User: Which surface of the target, an SCP domain-containing protein from Cochliobolus heterostrophus, does this nanobody cover?
Target: MEMKTLTHKRQLELNAMDTVTASKGVMIHKLNPGTFGQVLAPGDTTNFEHVFVGGWLCEKPETPGLDGVCQRESDGWDYRGQTGHAEILMSKDFSEIGCAHSTGIWCCDLA
Starting nanobody: QVQLVESGGGSVQAGGSLRLSCVASGDTFSIDAVGWFRQAPGKEREGVAALIVLSGRTYYADSVKGRFTVSLDNAKNTVYLQMNSLKPEDTALYYCAAQLRGALAPFSPRLYQYWGQGTQVTVSA

Predicted structure:
Amino acid sequence: MEMKTLTHKRQLELNAMDTVTASKGVMIHKLNPGTFGQVLAPGDTTNFEHVFVGGWLCEKPETPGLDGVCQRESDGWDYRGQTGHAEILMSKDFSEIGCAHSTGIWCCDLA
Amino acid sequence: QVQLVESGGGSVQAGGSLRLSCVASGDTFSIDAVGWFRQAPGKEREGVAALIVLSGRTYYADSVKGRFTVSLDNAKNTVYLQMNSLKPEDTALYYCAAQLRGALAPFSPRLYQYWGQGTQVTVSA
């Protein structure tokens, strides 16, 4: 039981869309009602797995369940010593997720 | 490195007010959010209020909405928690904490990297 399961929730997807639309290409956090955690990263619509796994989860490549995928997926990412994206996504405090993209920014909201 | 120092705690009668201050020093440019947390004896540390430095957006726990206000004075690197209409159940050790840039979960204590030593608030009936 190494990786937790997050359930998709439409309201969190809408909240994420509002954040990326309001920021107009700048990574600025905005937590709408119902959102308790938020992760942001640059990316386009064709590379969500690279953003989610490489940009966020691979901040902690030793996490069980990644199974060495970070050797490939970390390519192009500079974590700057931060682990907060991975910590939020792996946290037992969150069980729901919704993601959206606009203007070169991916956002996932969690609750 | 960031250092946080709280002040403003004390004893007050129910219905009263207090203002807590949290002065930040060091590498304050790296701070994304400042949160206020509290811990009563025998209870888990809980989030009370948070402020996003860049946007000024604020978030509150349901138990304090309408009574507490968090604000920022950038010139003084100080975040305030104004506490009005205090109740005995607000009695706790209050901490400020700083979350670095990246990801944001304003009420999750383990996502805050820097913590003050705490200031005691006691509200008598």
């Amino acid at each position: 039981m190494e990786m937790k399961t997050l359930t998709h929730k439409r309201q969190l997807e809408l909240n994420a869309m509002d954040t990326v639309t309001a920021s107009k290409g700048v990574m600025i956090h905005k937590l709408n009602p119902g959102t308790f955690g938020q992760v942001l990263a640059p990316g386009d619509t064709t590379n969500f797995e690279h953003v989610f796994v490489g940009g966020w989860l691979c901040e902690k490549p030793e996490t069980p369940g990644l199974d060495g995928v970070c050797q490939r997926e970390s390519d192009g990412w500079d974590y700057r010593g931060q682990t907060g994206h991975a910590e939020i996504l792996m946290s037992k405090d969150f069980s729901e997720i919704g993601c959206a993209h606009s203007t070169g920014i991916w956002c996932c909201d969690l609750a | 490195q960031v250092q946080l120092v709280e002040s403003g705690g004390g004893s007050v009668q129910a219905g009263g007010s207090l203002r807590l201050s949290c002065v930040a020093s060091g590498d304050t440019f790296s701070i994304d959010a400042v949160g206020w947390f509290r811990q009563a004896p025998g209870k888990e540390r809980e989030g009370v209020a948070a402020l996003i430095v860049l946007s000024g957006r604020t978030y509150y726990a349901d138990s304090v909405k309408g009574r507490f206000t968090v604000s920022l004075d950038n010139a003084k690197n100080t975040v305030y928690l104004q506490m009005n209409s205090l109740k005995p159940e607000d009695t706790a050790l209050y901490y400020c904490a700083a979350q670095l840039r990246g990801a944001l979960a304003p009420f999750s204590p383990r996502l805050y990297q820097y913590w003050g030593q705490g200031t005691q608030v006691t509200v008598s009936a």

Reply: The site spans a loop at V26 to L31, a strand at F36 to L40, and a helix with flanking loops between R80 and F94. Every structure and binding outcome here is computed, not measured. Numbering is sequential along each chain, with no antibody scheme.

User: The starting design has no reliable pose, so its contacts are unknown. Is I52V+L111I, in CDR2 and CDR3, likely to hurt the interaction?

Reply: No, it should help. A pose emerges with V52 against the target's H29 and I111 against its I88. These beta-branched side chains may fit more snugly, though neither is tested alone. This mutant becomes the working design.

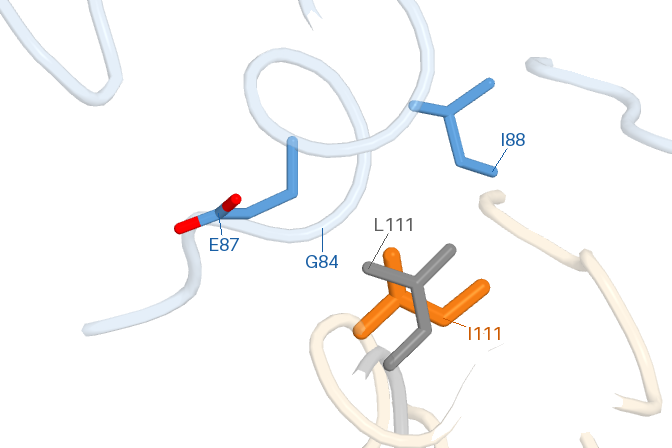
L111I near target G84, E87 and I88, with the old side chain gray, the new one orange and target residues blue. Dashes in these pictures mark polar contacts in a single prediction; some don't hold up in repeat predictions, and the text doesn't count them.

User: In CDR3, A103 lies on target G84 and H85 and hydrogen-bonds to H29 through its backbone. Y112 has no steady partner, and Q113 touches target Q82 and bonds to G81's backbone. True or false: A103I+Y112W+Q113R would boost affinity.

Reply: True, predicted affinity rises greatly, and all three changes carry forward. I103 keeps alanine's contacts, W112 has none, and R113 retains the G81 bond. Binder S108 gains a bond to target D93, while R110 loses its salt bridge to target E87. Binder R101 shifts toward target M27 and away from R80, perhaps easing repulsion.

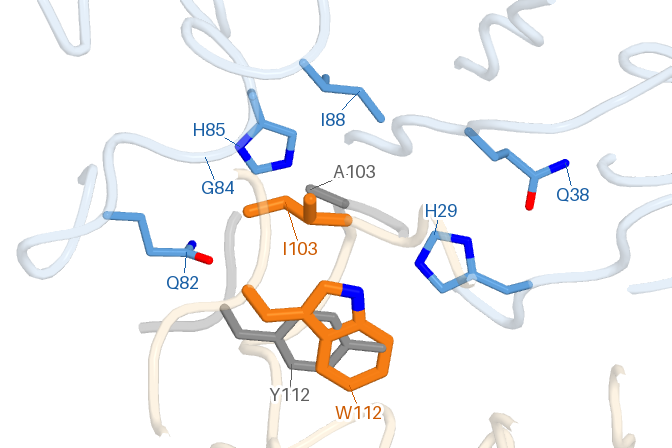
A103I+Y112W with target H29, G84, H85 and I88.

User: CDR3's A105 rests on target F94. What would you expect from A105F?

Reply: Expect much weaker binding, with no dependable pose. The ring probably needs more room than this spot offers. A105 stays.

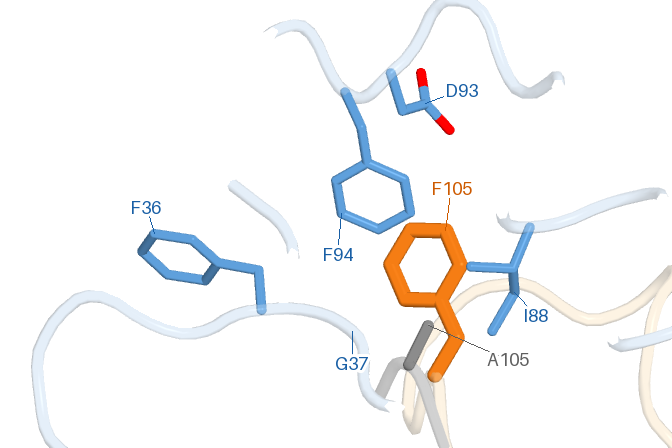
A105F with target F36, I88 and F94.

User: CDR2's Y59 packs against target L31 and bonds to its backbone. L104 touches target H29 and L31 and pairs backbones with Q38, while S108 bonds to target D93. With Y59N+L104S+S108L, would binding suffer?

Reply: Yes, severely in the prediction, which no longer settles on a pose. Stripping hydrophobic cover from L31 and removing the hydroxyl facing D93 could both contribute. The working design stands.

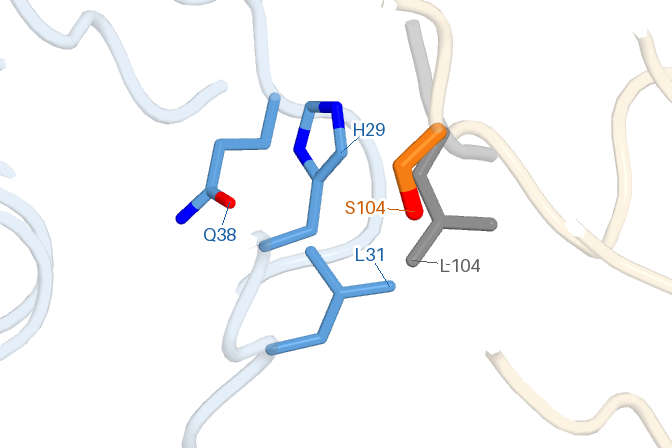
L104S with target H29, L31 and Q38.

User: CDR2's R57 bonds to the backbone of target H29 and lies against the similarly charged K30. I103 sits on target G84 and H85. Is R57E+I103A likely to hurt?

Reply: No, the interaction probably stays about the same, so neither change is adopted. E57 finds no steady partner, and A103 keeps isoleucine's contacts. Relief from repulsion may offset the lost bond.

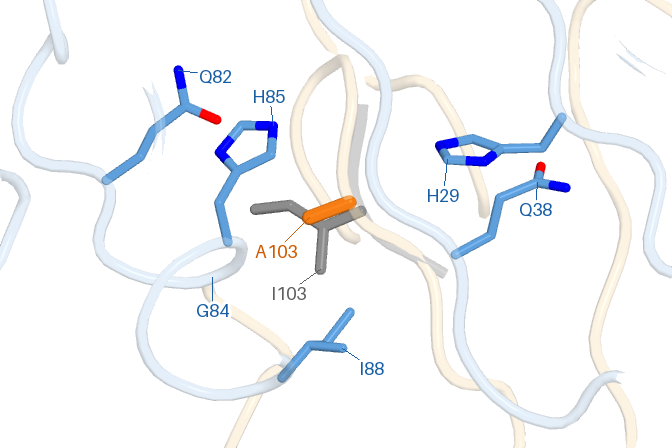
I103A with target H29, G84 and H85.

User: Starting again from R57 by target H29 and K30, and A105 on target F94, true or false: R57W+A105Y would raise affinity.

Reply: False; predicted affinity falls sharply, and the pair is dropped. W57 touches only K30. Y105 reaches target I88, D93 and F94 and bonds to D93, which binder S108 releases. Despite new bonds elsewhere, including a salt bridge from binder D27 to target R80, a ring at 105 may again crowd the interface.

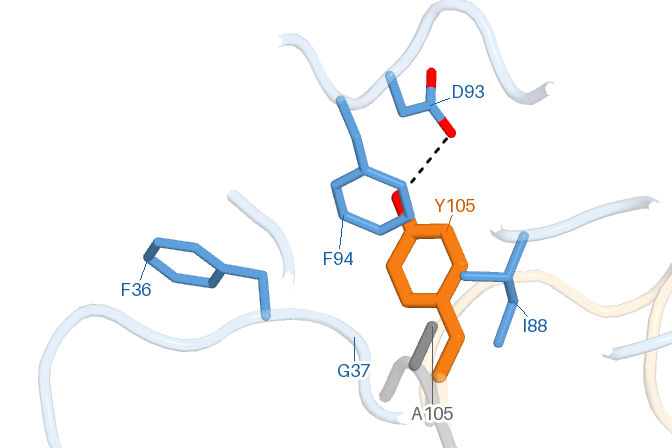
A105Y with target I88, D93 and F94.

User: CDR1's D32 grazes target H29, R101 rests on target M27, and F107 has no steady contact. What would you expect from D32N+R101N+F107R?

Reply: Much weaker binding, most likely, so none is kept. N32 still grazes H29, and R107 meets target F36. N101 leaves M27 and only brushes the target around Q82 to I88, suggesting that a long side chain matters there, though the changes cannot be separated.

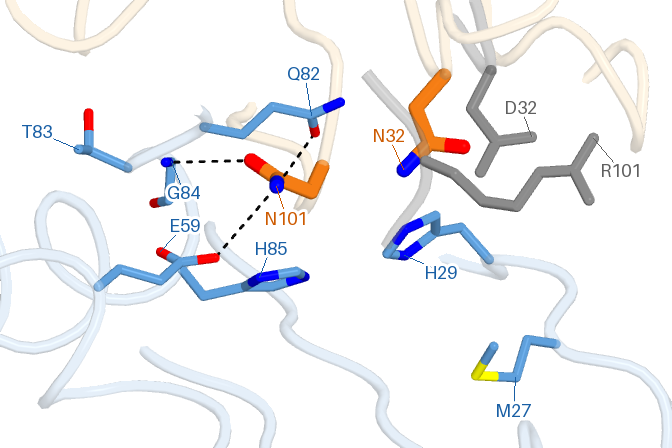
R101N+D32N with target M27, H29, Q82 and H85.

User: A105 touches target F94, and P106 touches target L31. Would binding suffer with A105V+P106F?

Reply: Yes, it is predicted to suffer badly, with no trustworthy pose. Both changes add bulk, and losing proline may also loosen CDR3. The working design is unchanged.

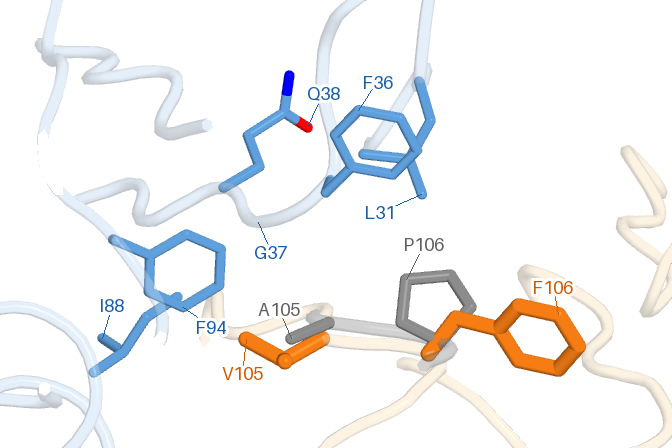
A105V+P106F with target L31, F36 and F94.

User: I103 covers target G84 and H85, I111 meets target E87 and I88, and R113 bonds to target G81. Is I103A+I111L+R113N likely to hurt?

Reply: Yes, it likely hurts a great deal and is set aside. A103 loses G84, L111 adds target F94, and N113 has no steady contact. Binder R101 also leaves target M27. Since I103A was tolerated alongside R57E, suspicion falls more on the other two changes.

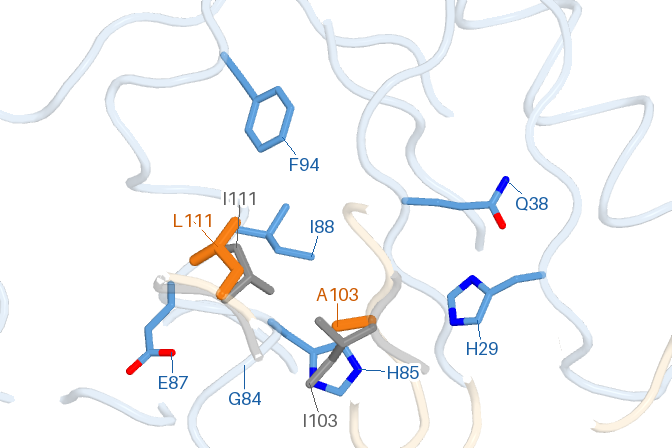
I103A+I111L with target G84, H85, E87, I88 and F94.

User: G102's backbone bonds to target L40 and H85, and S108 bonds to target D93. True or false: G102Y+S108K would boost affinity.

Reply: False; modelled affinity drops steeply, so both are discarded. Y102 keeps the backbone bonds and packs on target M27 and L40, while K108 touches F94 and forms a salt bridge with D93. But binder V52 and R101 lose target H29 and M27, so the added bulk may displace neighbouring contacts.

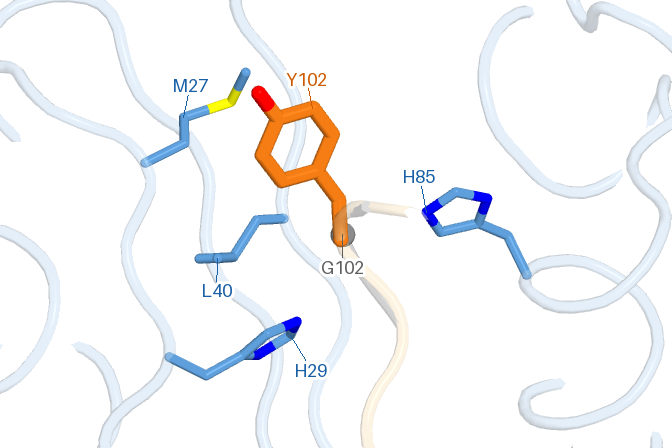
G102Y with target M27, H29, L40 and H85.

User: D32 skims target H29, and I103 lies over target G84 and H85. What would you expect from D32H+I103E?

Reply: Expect far weaker binding; the working design stays. H32 merely brushes target M27. E103 adds hydrogen bonds to H85 but sits near the target's E59, where like charges probably repel. Binder V52 and R101 again lose their packing.

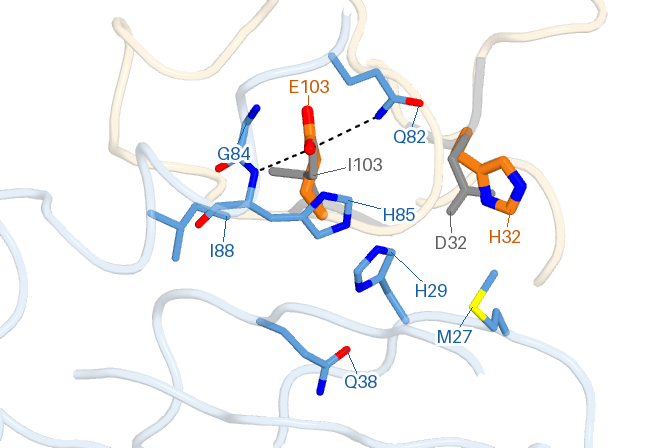
I103E+D32H with target M27, H29, G84 and H85.

User: CDR1's V34 has no steady contact, CDR2's S55 grazes target I28 and H29, and R113 bonds to target G81. Would binding suffer with V34M+S55G+R113H?

Reply: Yes, predicted binding weakens, and the mutant is dropped. M34 and G55 hold no target residue, and H113 only brushes target Q82. Losing the G81 bond is one plausible cause.

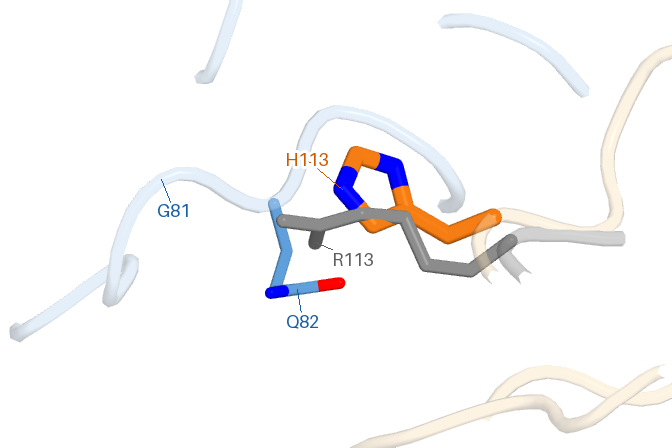
R113H with target G81 and Q82.

User: CDR3's L100 packs against target Q82. Is L100Y likely to hurt the interaction?

Reply: No, it should improve it, and Y100 joins the working design. It covers target R80 as well as Q82, and binder G102 gains a backbone bond to target H29. A flat aromatic ring plausibly suits these long polar side chains, especially arginine.

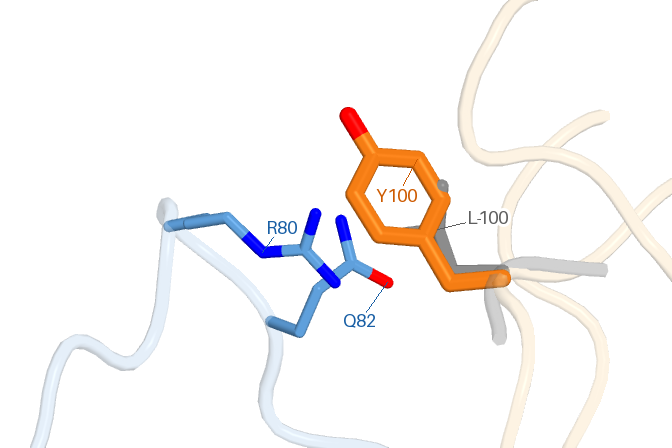
L100Y with target R80 and Q82.

User: Y59 holds target L31, while R101 now both packs on target M27 and bonds to its backbone. True or false: Y59P+R101K would raise affinity.

Reply: False; computed affinity goes far down, so neither is retained. P59 loses L31, K101 touches M27 without the bond, and binder R57 loses its bond to target H29. Proline may also distort CDR2.

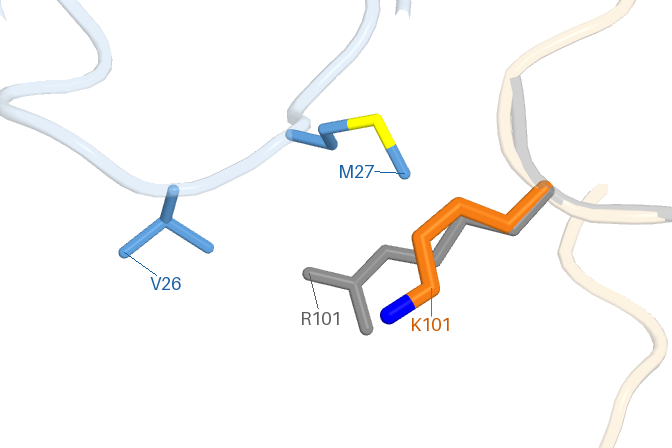
R101K with target V26 and M27.

User: On the target, Y100 covers R80 and Q82, I103 covers G84, H85 and now I88, and I111 touches E87 and I88. What would you expect from Y100T+I103A+I111F?

Reply: Probably weaker binding, leaving the working design in place. T100 bonds to Q82 but gives up R80, A103 loses I88, and F111 adds target S91 and F94. Binder R57 and G102 lose bonds to target H29, and R101 slips off M27, suggesting a poorer overall fit.

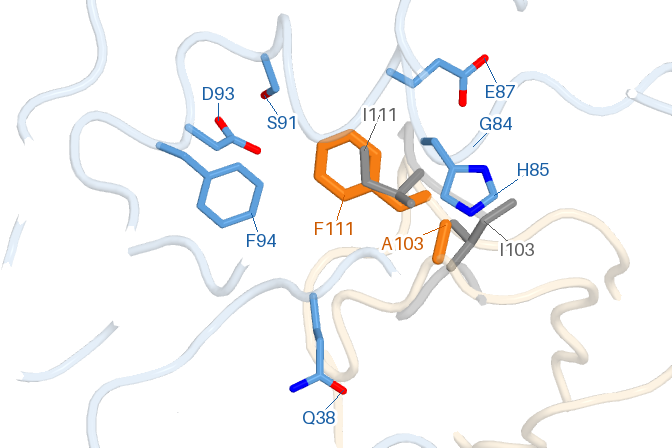
I103A+I111F with target G84, H85, E87, S91 and F94.

User: With only I111F, replacing the isoleucine on target E87 and I88, would binding suffer?

Reply: Yes, it is predicted to weaken, so I111 stays. F111 spreads onto target S91, D93 and F94. Binder R110 now touches D93, but S108 loses its bond there. The larger ring seems to disturb that polar contact.

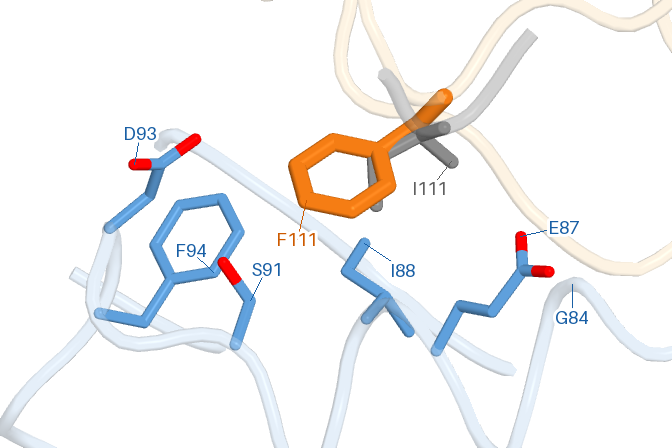
I111F with target E87, I88, S91, D93 and F94.

User: R57 contacts target H29 and K30, and I103 contacts target G84, H85 and I88. Is R57T+I103A likely to hurt?

Reply: Yes, it likely does, and it is not kept. T57 has no steady partner, and A103 loses I88. That contact was absent from the working design when R57E+I103A was neutral, which might explain the difference.

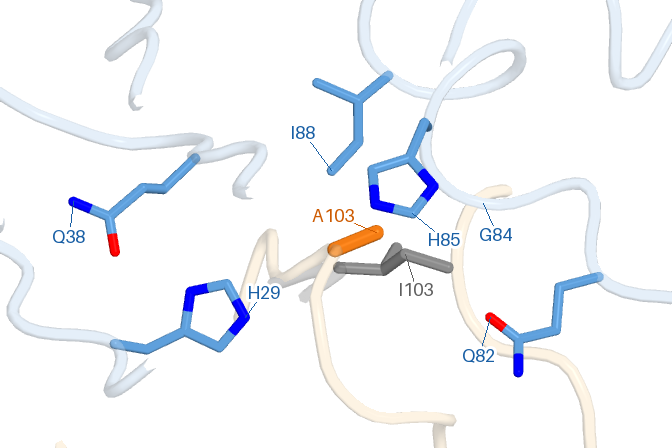
I103A with target G84, H85 and I88.

User: CDR1's S30 hydrogen-bonds to target R80, and R57 sits by target H29 and K30. True or false: S30D+R57A would boost affinity.

Reply: False; predicted affinity stays about level, so the working design stands. D30 forms a salt bridge with R80, while A57 loses contact. The effects may cancel, or both may be small.

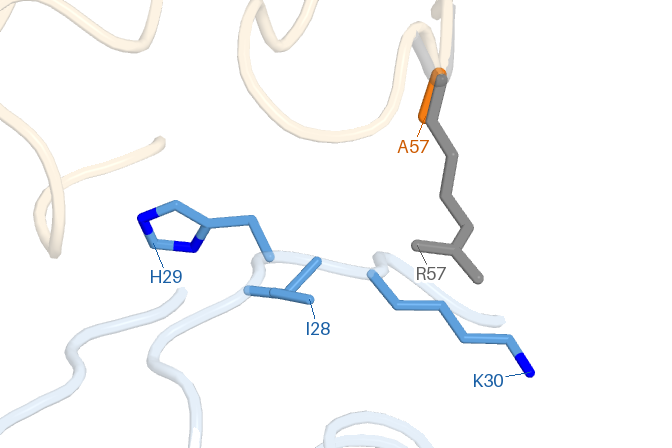
R57A with target I28, H29 and K30.

User: Y59 grips target L31, and G102's backbone bonds to target H29, L40 and H85. What would you expect from Y59V+G102P?

Reply: Expect much weaker binding and no reliable pose; neither change is kept. Proline lacks the backbone NH and restricts the loop's shape, while valine probably cannot replace tyrosine's contacts with L31.

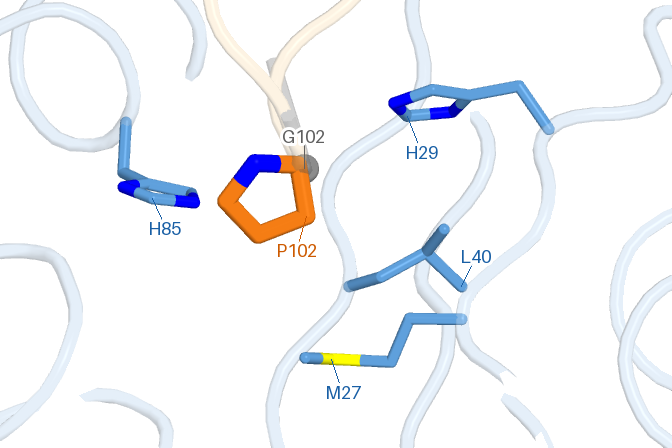
G102P with target M27, H29, L40 and H85.

User: Which design comes out best, and what does this target want?

Reply: The best carries I52V+L100Y+A103I+L111I+Y112W+Q113R, with a confidently modelled interface and far better predicted binding than the start.
Final nanobody: QVQLVESGGGSVQAGGSLRLSCVASGDTFSIDAVGWFRQAPGKEREGVAALVVLSGRTYYADSVKGRFTVSLDNAKNTVYLQMNSLKPEDTALYYCAAQYRGILAPFSPRIWRYWGQGTQVTVSA

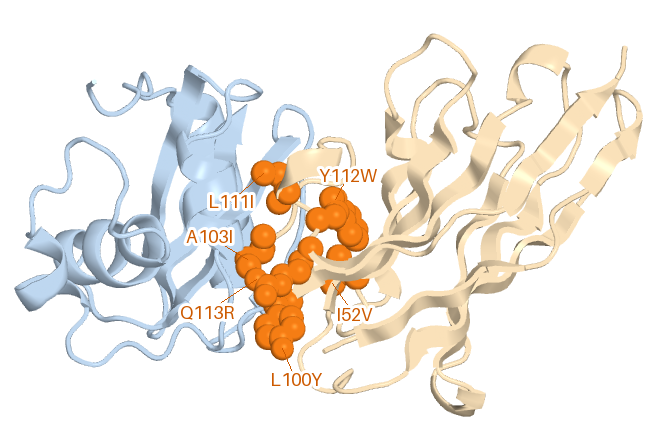
The whole final complex, with the target pale blue, the binder pale orange and side chains that differ from the start as orange spheres.

The predictions favor a CDR3 whose backbone at G102, I103 and L104 bonds to target H29, Q38, L40 and H85. Around it, they favor hydrophobic packing: V52 and L54 on target H29 and I28, Y59, L104 and P106 on target L31, and isoleucines at 103 and 111 on the helix. They also favor tyrosine at 100 over target R80 and Q82, arginines at 101 and 113 reaching the backbones of target M27 and G81, and serine at 108 facing target D93. Only the preferences for Y100, A105 and I111 rest on single changes.

Binder position 57 appears more forgiving. The predictions argue against large side chains at 102 and 105, phenylalanine at 111, an acid at 103 and loss of Y59. Extra contacts tend not to pay when they displace existing ones.